# Nanobody design against a DUF2288 domain-containing protein

The target is a DUF2288 domain-containing protein from an unclassified Cyanobacterium.

Target sequence: MSDLKTQLQEQIAEIDWKDLIPHAQRDVIIVVHDNLDLIEVANAIALNDTKTIENLISEQLIQKPNTEQLSQWNSQPTTQFQTVIVQPFVLIKNCQ

Starting nanobody, numbered sequentially along the chain: QVQLQESGGGLVQAGGSLRLSCAASGSNLLYFSMDWDRQAPGKQRELVATITYDGSTNYADSVKGRFTISRDNAKNTVYLQMNSLKPEDTAVYYCNARFSFGGGTLLEYWGQGTQVTVSS

The two are predicted to dock like this:
């Protein structure tokens, strides 16, 4: 495991939606598909691996929060997410 | 690999119209914001028009009311309808696609440009 992945793994926290709202208001949230490893996605973004990022976007495996998600999470603000920061972005994935 | 290809440029008389197209290949740009920029000889590149992924548009003051940006997501294509063309509109027009957030851009692509020349 690379030093970068180890650092990203140490950052992972489970955060309530209510505490993520300021990041959503700044439009910095990247939603990661539940089937993906959050650290692998964070690592690809941190290294500017454009081919991997391009594929993730085209397959809708990462995306901006959509209107339905925001409405649901705002109505249930204790919904928890695995969260990691890759400045300036905040990556989130539903806890399962 | 995403590639952007502009077309529709050419020579046109002042007062005429042109429609530029920017076709994307290699990936679906549904969630991207798309820009048209232009660069005249000896000038800095300038933003002409923007269309966001949700359809919102913005225009440079110099083209408002004359140019219209639109997108066809099914064809993965962005258009610039240019009416009432002036010699000052002469430039190379570039298509740009960005997947951007409030704090930065995750991906950005540029086309190679298409020449528009407006003569008197």
């Amino acid at each position: 495991m690379s030093d970068l992945k180890t650092q990203l793994q140490e950052q992972i926290a489970e955060i309530d939606w209510k505490d993520l709202i300021p990041h959503a208001q700044r439009d910095v949230i990247i939603v990661v598909h539940d089937n993906l490893d959050l650290i692998e996605v964070a690592n690809a973004i941190a290294l500017n691996d454009t081919k991997t990022i391009e594929n993730l976007i085209s397959e809708q495996l990462i995306q901006k929060p959509n209107t339905e998600q925001l409405s649901q999470w705002n109505s249930q603000p204790t919904t928890q997410f695995q969260t990691v920061i890759v400045q300036p972005f905040v990556l989130i994935k539903n806890c399962q | 690999q995403v590639q952007l290809q502009e077309s529709g440029g050419g020579l046109v008389q002042a007062g005429g119209s042109l429609r530029l197209s920017c076709a994307a290949s290699g990936s679906n740009l549904l969630y991207f914001s798309m820009d048209w920029d232009r660069q005249a000889p000896g000038k800095q590149r300038e933003l002409v028009a923007t269309i966001t992924y949700d359809g919102s548009t913005n225009y440079a003051d110099s083209v408002k009311g004359r140019f219209t940006i639109s997108r066809d997501n099914a064809k993965n294509t962005v258009y610039l309808q240019m009416n009432s063309l002036k010699p000052e509109d002469t430039a190379v027009y570039y298509c740009n696609a960005r997947f951007s957030f409030g704090g930065g851009t995750l991906l950005e692509y540029w086309g190679q440009g298409t020449q528009v020349t407006v003569s008197s």

All structures and binding effects here are model predictions, so experiments might show something different.

Candidate 1. The swap G103D adds an acidic side chain in the binder's CDR3, where the glycine only brushes target V28 and P88. Predicted affinity is essentially unchanged, and the starting sequence remains the working design. The variant cannot be placed reliably on the target, so the aspartate's contacts are unknown.

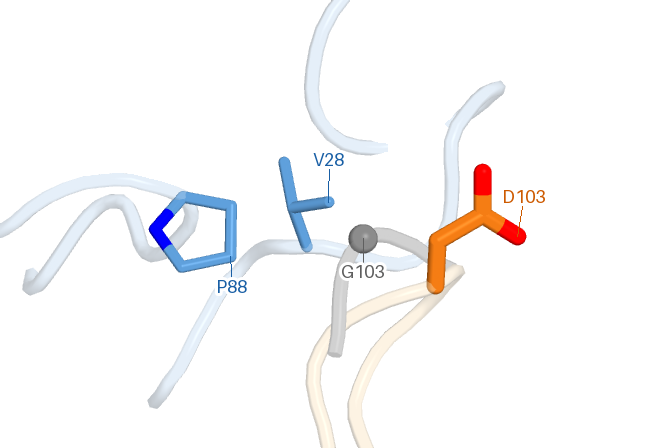
G103D near target V28 and P88, with the old side chain in gray, the new one in orange and the target's residues in blue. Here and below, any dashes link polar atoms that lie close in one sampled model; the text follows the consensus of the predictions, so the two can differ.

Candidate 2. F101V and G104S change CDR3 together. Binder F101 rests against target D27, V28, I29, I30, K64 and F89, while G104 grazes P88 and F89. The pair is predicted to bind worse and is dropped. No dependable pose emerges. Valine may be too short to cover the ring's patch, but the serine could also be responsible.

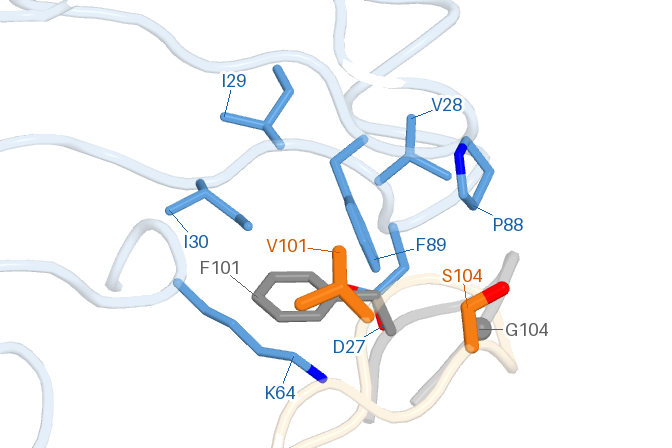
F101V and G104S with target D27, V28, I29, I30, K64, P88 and F89.

Candidate 3. L106F puts an aromatic ring in place of a CDR3 leucine that sits against the target's helical I45 and I53 and strand residue F89. The swap is computed to be unfavorable and is not kept. The binding mode is uncertain, though a rigid, wider ring plausibly fits this hydrophobic pocket less well.

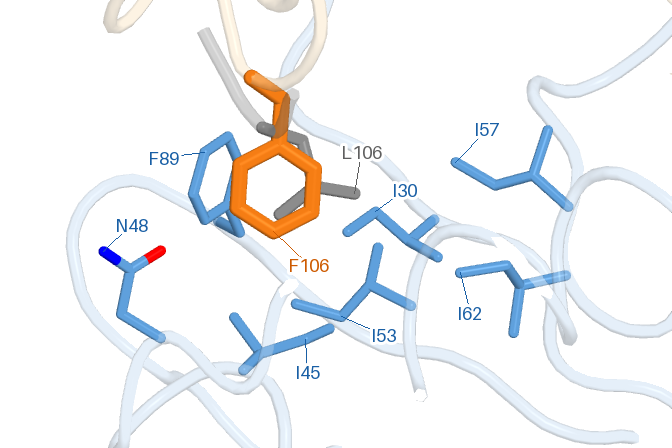
L106F among target I30, I45, I53, I57, I62 and F89.

Candidate 4. F99Y adds a hydroxyl to a CDR3 ring that lies against I57 on a target helix. Predicted affinity increases, and this becomes the working design. The tyrosine still packs against I57 and shows no new hydrogen bond, so the contacts leave the gain unexplained. One possibility is that a polar tip suits a partly exposed ring.

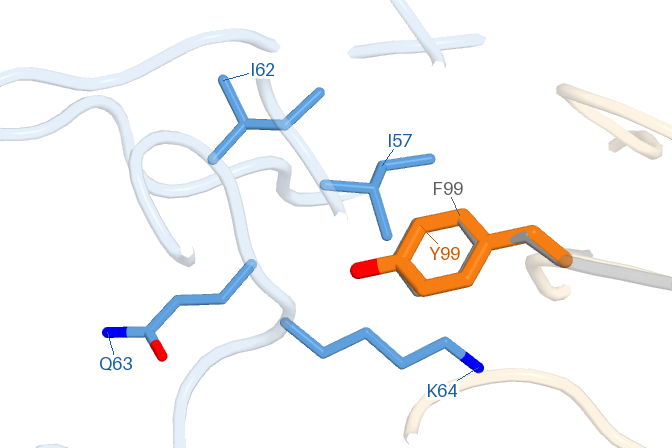
F99Y beside target I57, I62, Q63 and K64.

Candidate 5. L106K places a lysine where the binder's leucine meets target I45, I53 and F89. This candidate is predicted to bind much worse and is discarded. Its pose is unreliable, but a likely cause is the cost of stripping water from a charged group and setting it among nonpolar side chains.

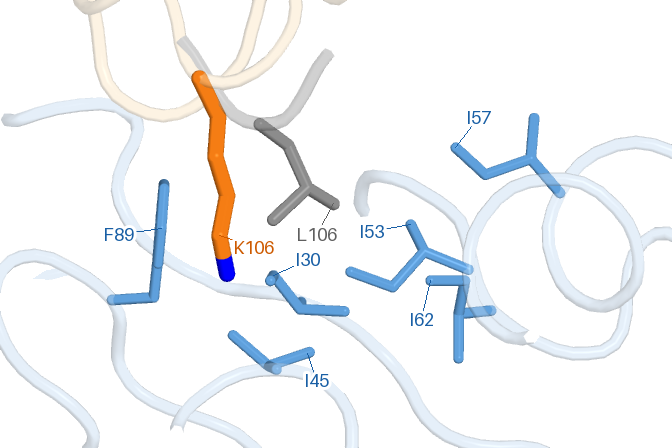
L106K laid onto the earlier design's pose, with target I30, I45, I53 and F89.

Candidate 6. With F101D, a short acid replaces the binder ring that covers target D27 through I30, K64 and F89. Predicted affinity decreases sharply, so F101 stays. No trustworthy placement is found. Aspartate offers little nonpolar surface to this largely hydrophobic patch, and the target's D27 may repel it.

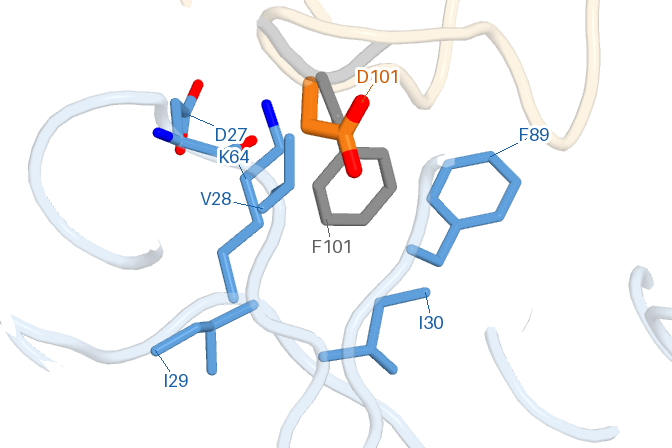
F101D with target D27, V28, I29, I30, K64 and F89.

Candidate 7. L107T shortens a CDR3 side chain that lies along the target's helical T50, I53, E54 and I57. The swap is computed to be unfavorable and is set aside. Threonine makes only glancing contact with E54 and I57, although binder L106 now reaches I57. The smaller, more polar residue probably leaves too much of the helix face uncovered.

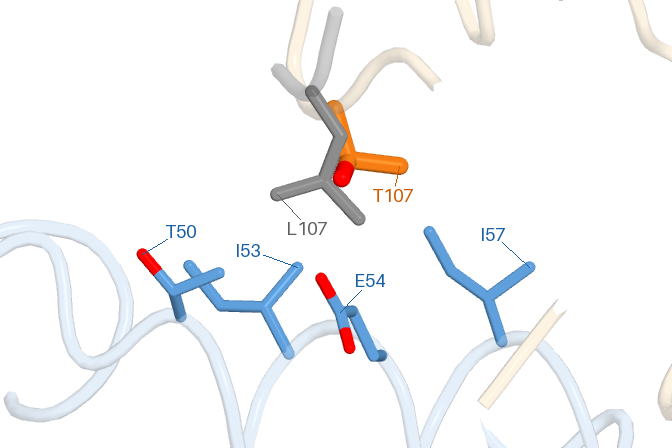
L107T against target T50, I53, E54 and I57.

Candidate 8. F101L substitutes an aliphatic side chain for the binder ring that touches target D27 through I30, K64 and F89. Binding is predicted to be about the same, and the working design keeps F101. Leucine holds on to D27, V28, I30 and F89 while giving up I29 and K64. This suggests that the site needs hydrophobic bulk more than it needs an aromatic ring.

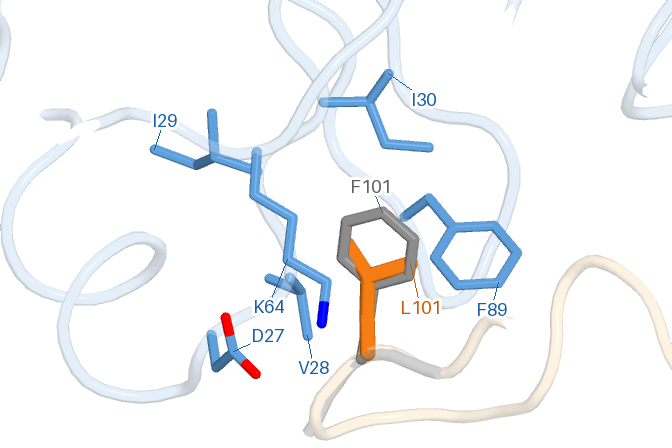
F101L with target D27, V28, I29, I30, K64 and F89.

Candidate 9. Y99F removes the hydroxyl from the binder ring on target I57, and G104Y enlarges the glycine that skims target P88 and F89. Predicted affinity decreases, and neither swap is carried forward. F99 stays on I57, and Y104 packs against V28, P88 and F89, while binder F101 loses D27 and picks up Q63. Undoing the favorable swap of candidate 4 could account for the decline, so the effect of Y104 is unclear.

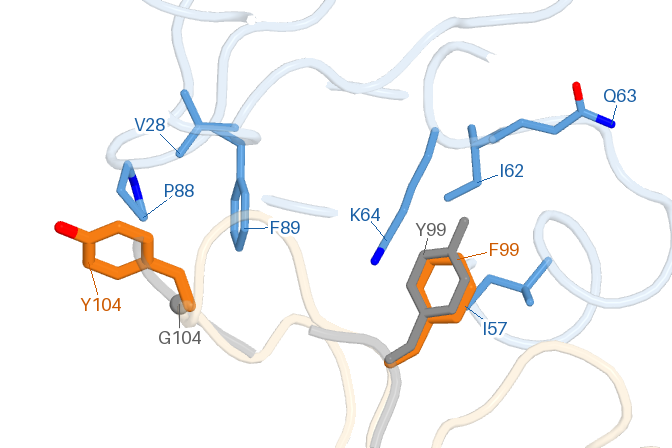
G104Y and Y99F with target V28, I57, K64, P88 and F89.

Candidate 10. L106I moves the branch point of the binder side chain seated against target I45, I53 and F89. The variant is predicted to bind worse, and leucine is retained. Isoleucine keeps I53 and F89 but trades I45 for I57. Elsewhere on the binder, Y53 gains contact with K64, but L107 loses T50 and I53, and Y109 stops packing against E54. Shape appears to matter here, since a residue of the same size unsettles its neighbors.

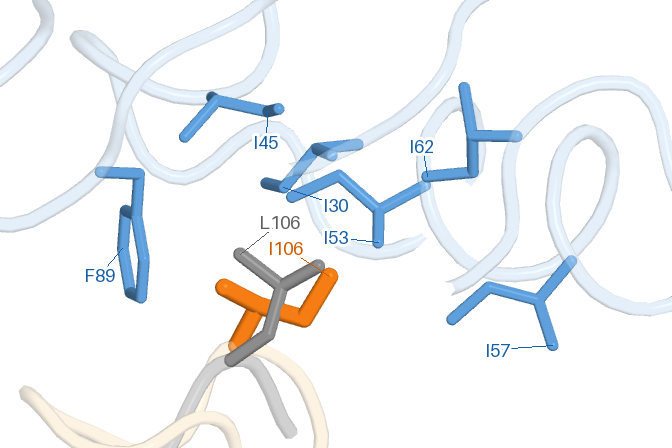
L106I among target I30, I45, I53, I57 and F89.

Candidate 11. G102V and G103Y replace adjacent glycines in CDR3. The backbone of binder G102 hydrogen-bonds to target D27, including to its main chain, and G103 lightly touches R26, D27, V28 and P88. The combination is computed to be strongly unfavorable and is dropped, and it yields no reliable pose. Glycine allows close approaches and backbone angles that other residues do not, so either swap could disturb the pairing with D27.

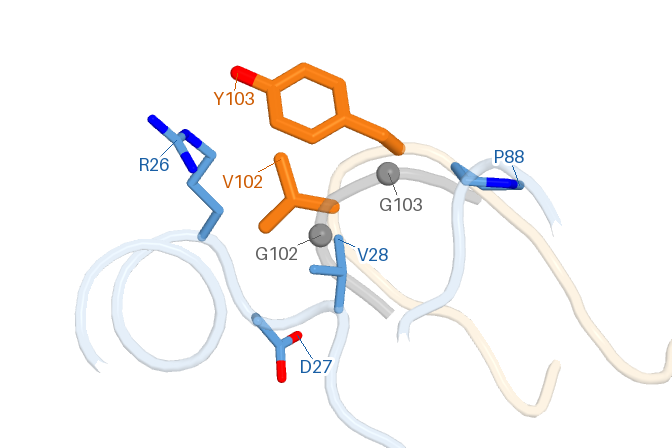
G103Y and G102V near target R26, D27, V28 and P88.

Candidate 12. F32Y adds a hydroxyl in the binder's CDR1, on a ring that has only slight contact with target I57 in the working design. This candidate is predicted to bind better and takes over as the working design. Y32 lightly touches E54 and I57, and the backbone of binder framework residue V2 gains a hydrogen bond to E54. The benefit may therefore be indirect, through a small change in how the nanobody sits on the helix.

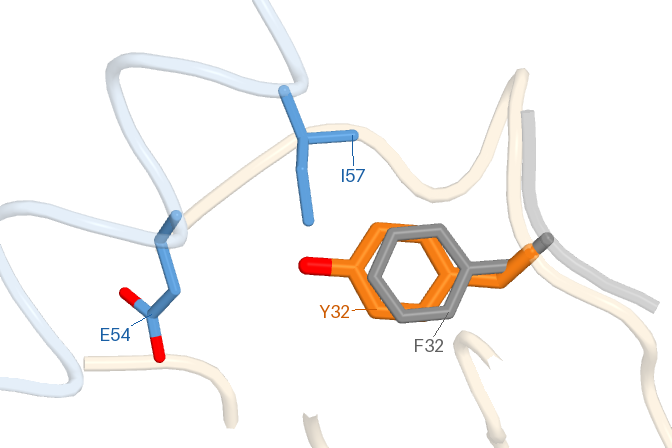
F32Y beside target E54 and I57.

Candidate 13. L106V trims the binder leucine that contacts target I45, I53 and F89. Predicted affinity decreases, and the swap is not adopted. Valine keeps I53 and F89 but, like isoleucine, misses I45. Together with the phenylalanine and lysine results, this points to a pocket that suits leucine's particular reach, shape and lack of charge.

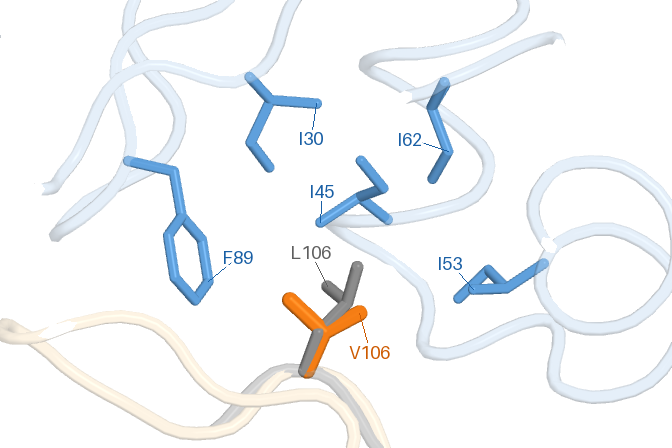
L106V among target I30, I45, I53, I62 and F89.

Candidate 14. R98H and G103D are made together in CDR3. Binder R98 has no persistent contact with the target, and G103 brushes target R26, D27, V28 and P88. The pair is computed to be favorable, and both swaps enter the working design. H98 has no lasting target contact either, while D103 packs against P88 and binder Y99 adds contact with K64. The loop may be settling into a better position. Neither swap can take the credit, because R98H is untested alone and G103D was neutral in a different background in candidate 1.

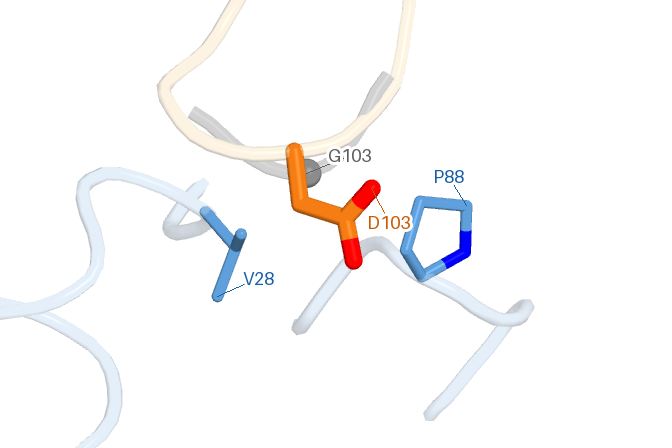
G103D beside target V28 and P88.

Candidate 15. S27R changes a binder CDR1 serine that grazes target E54 and S58, and G102W changes the glycine whose backbone bonds to target D27. The candidate is predicted to bind far worse and is discarded. Its placement is too uncertain to give contacts. As in candidate 11, G102 may lack room for a side chain, although a second swap clouds the reading in both cases.

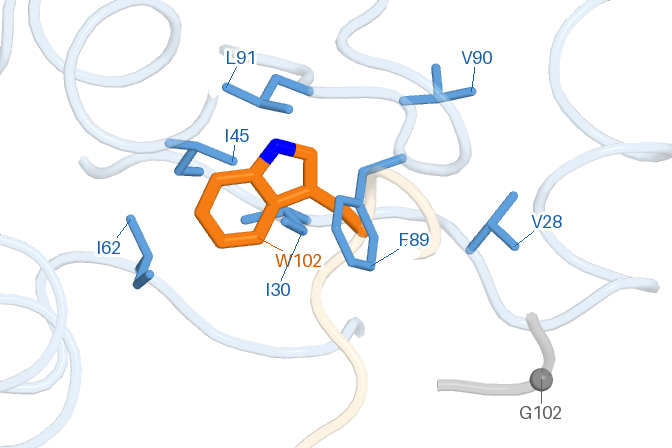
G102W laid onto the earlier design's pose, with target V28, I30, I45, I62 and F89.

Candidate 16. G104L gives a hydrophobic side chain to the binder glycine at the edge of target P88 and F89. Predicted affinity decreases steeply, so G104 remains. Leucine does pack against both residues. However, binder F101 gains I29 while losing D27 and V28, and G102 loses its main-chain pairing with D27. F101 also left D27 in the G104Y variant, which suggests that bulk here shifts the loop tip away from contacts that matter more.

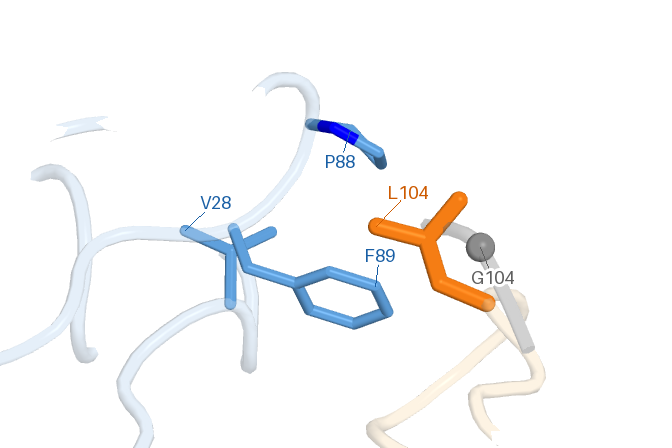
G104L near target V28, P88 and F89.

Candidate 17. Y32W enlarges the binder's CDR1 ring, which by now packs against target I57. There is no appreciable change in predicted affinity, and the working design keeps tyrosine. Tryptophan lies on I57 too and finds no new partner, so its extra surface seems to be tolerated without being used.

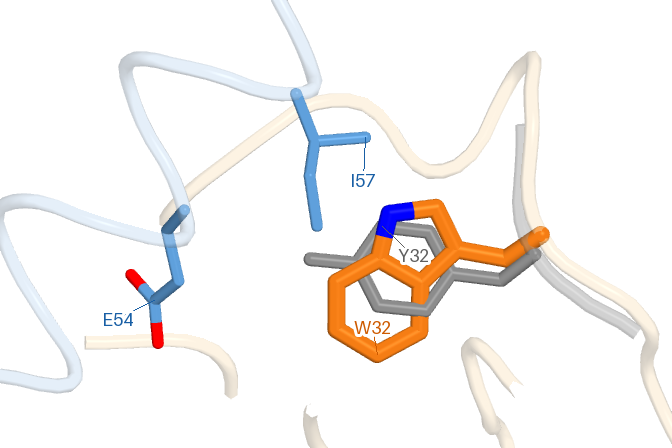
Y32W beside target E54 and I57.

Candidate 18. F101K puts a charge where the binder's ring meets target D27, V28, I30, K64 and F89, and T105W enlarges a CDR3 residue that skims F89. Together they are computed to be highly unfavorable, and neither is kept. K101 contacts only D27, and W105 still just grazes F89. The backbone hydrogen bonds from binder V2 to E54 and from S100 to K64 disappear, as does the main-chain pairing of G102 with D27. Given the F101D result, lost hydrophobic packing at 101 is the likely cause, though the tryptophan may contribute.

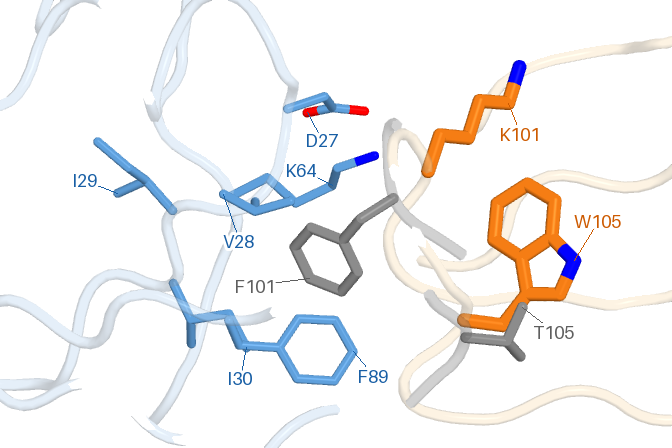
F101K and T105W with target D27, V28, I30, K64 and F89.

Candidate 19. L107K introduces a positive charge where the binder's leucine lies on target T50, I53 and E54. The variant is predicted to bind much worse and is dropped. Lysine touches only T50 and forms no salt bridge with E54. On the binder, V2 loses its hydrogen bond to E54, Y99 leaves K64, and F101 exchanges D27 for I29 and Q63. As with threonine, the probable problem is the loss of nonpolar cover on the helix.

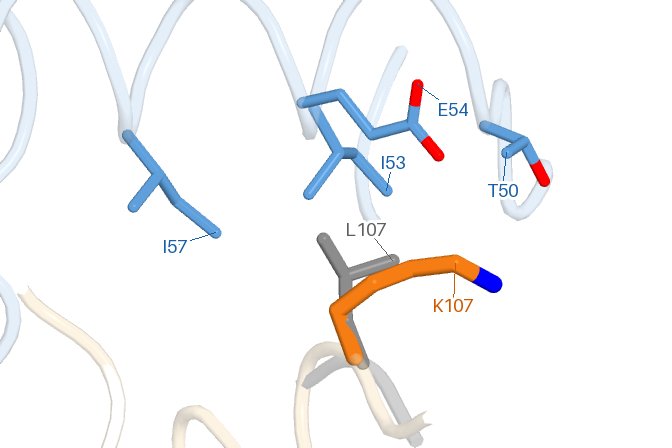
L107K against target T50, I53, E54 and I57.

The best design overall is candidate 14, which carries F32Y, R98H, F99Y and G103D. It is predicted to bind far better than the starting nanobody, and its interface is modelled with confidence.

Final sequence: QVQLQESGGGLVQAGGSLRLSCAASGSNLLYYSMDWDRQAPGKQRELVATITYDGSTNYADSVKGRFTISRDNAKNTVYLQMNSLKPEDTAVYYCNAHYSFGDGTLLEYWGQGTQVTVSS

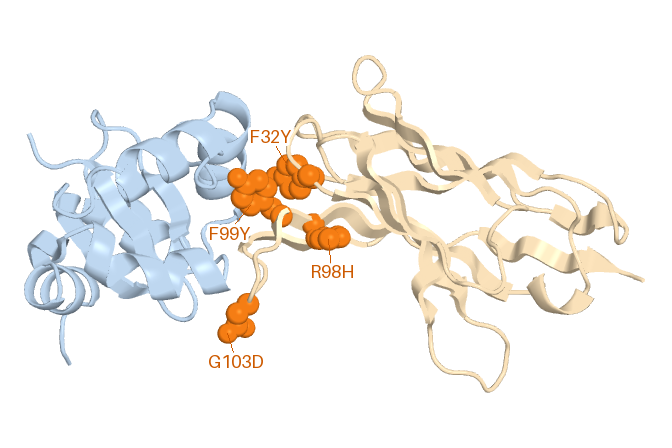
The whole final complex, with the target in pale blue, the binder in pale orange and the side chains that differ from the start as orange spheres.

Against this target, the predictions favor an interface carried mainly by hydrophobic side chains in CDR3. Binder position 101 needs a sizeable nonpolar residue, phenylalanine or leucine, over target D27, V28, I30 and F89. Position 106 prefers leucine to every alternative tried, and in the final model it sits against target I30, I45, I53 and F89. Leucine is also favored at 107, along the target's T50, I53 and E54.

Beside target I57, tyrosine is computed to do better than phenylalanine at binder positions 32 and 99, and tryptophan at 32 adds nothing further. H98 and D103 are favored as a pair. The modelled hydrogen bonds run from the binder's G102 backbone to target D27, from the S100 backbone to K64, and from Y109 and the V2 backbone to E54.

The predictions argue against charge at binder positions 101, 106 and 107, and against shortening 106 or 107. They favor keeping glycine at 104 and, on less direct evidence, at 102, since extra packing near the loop tip does not appear to repay a disturbed contact with target D27.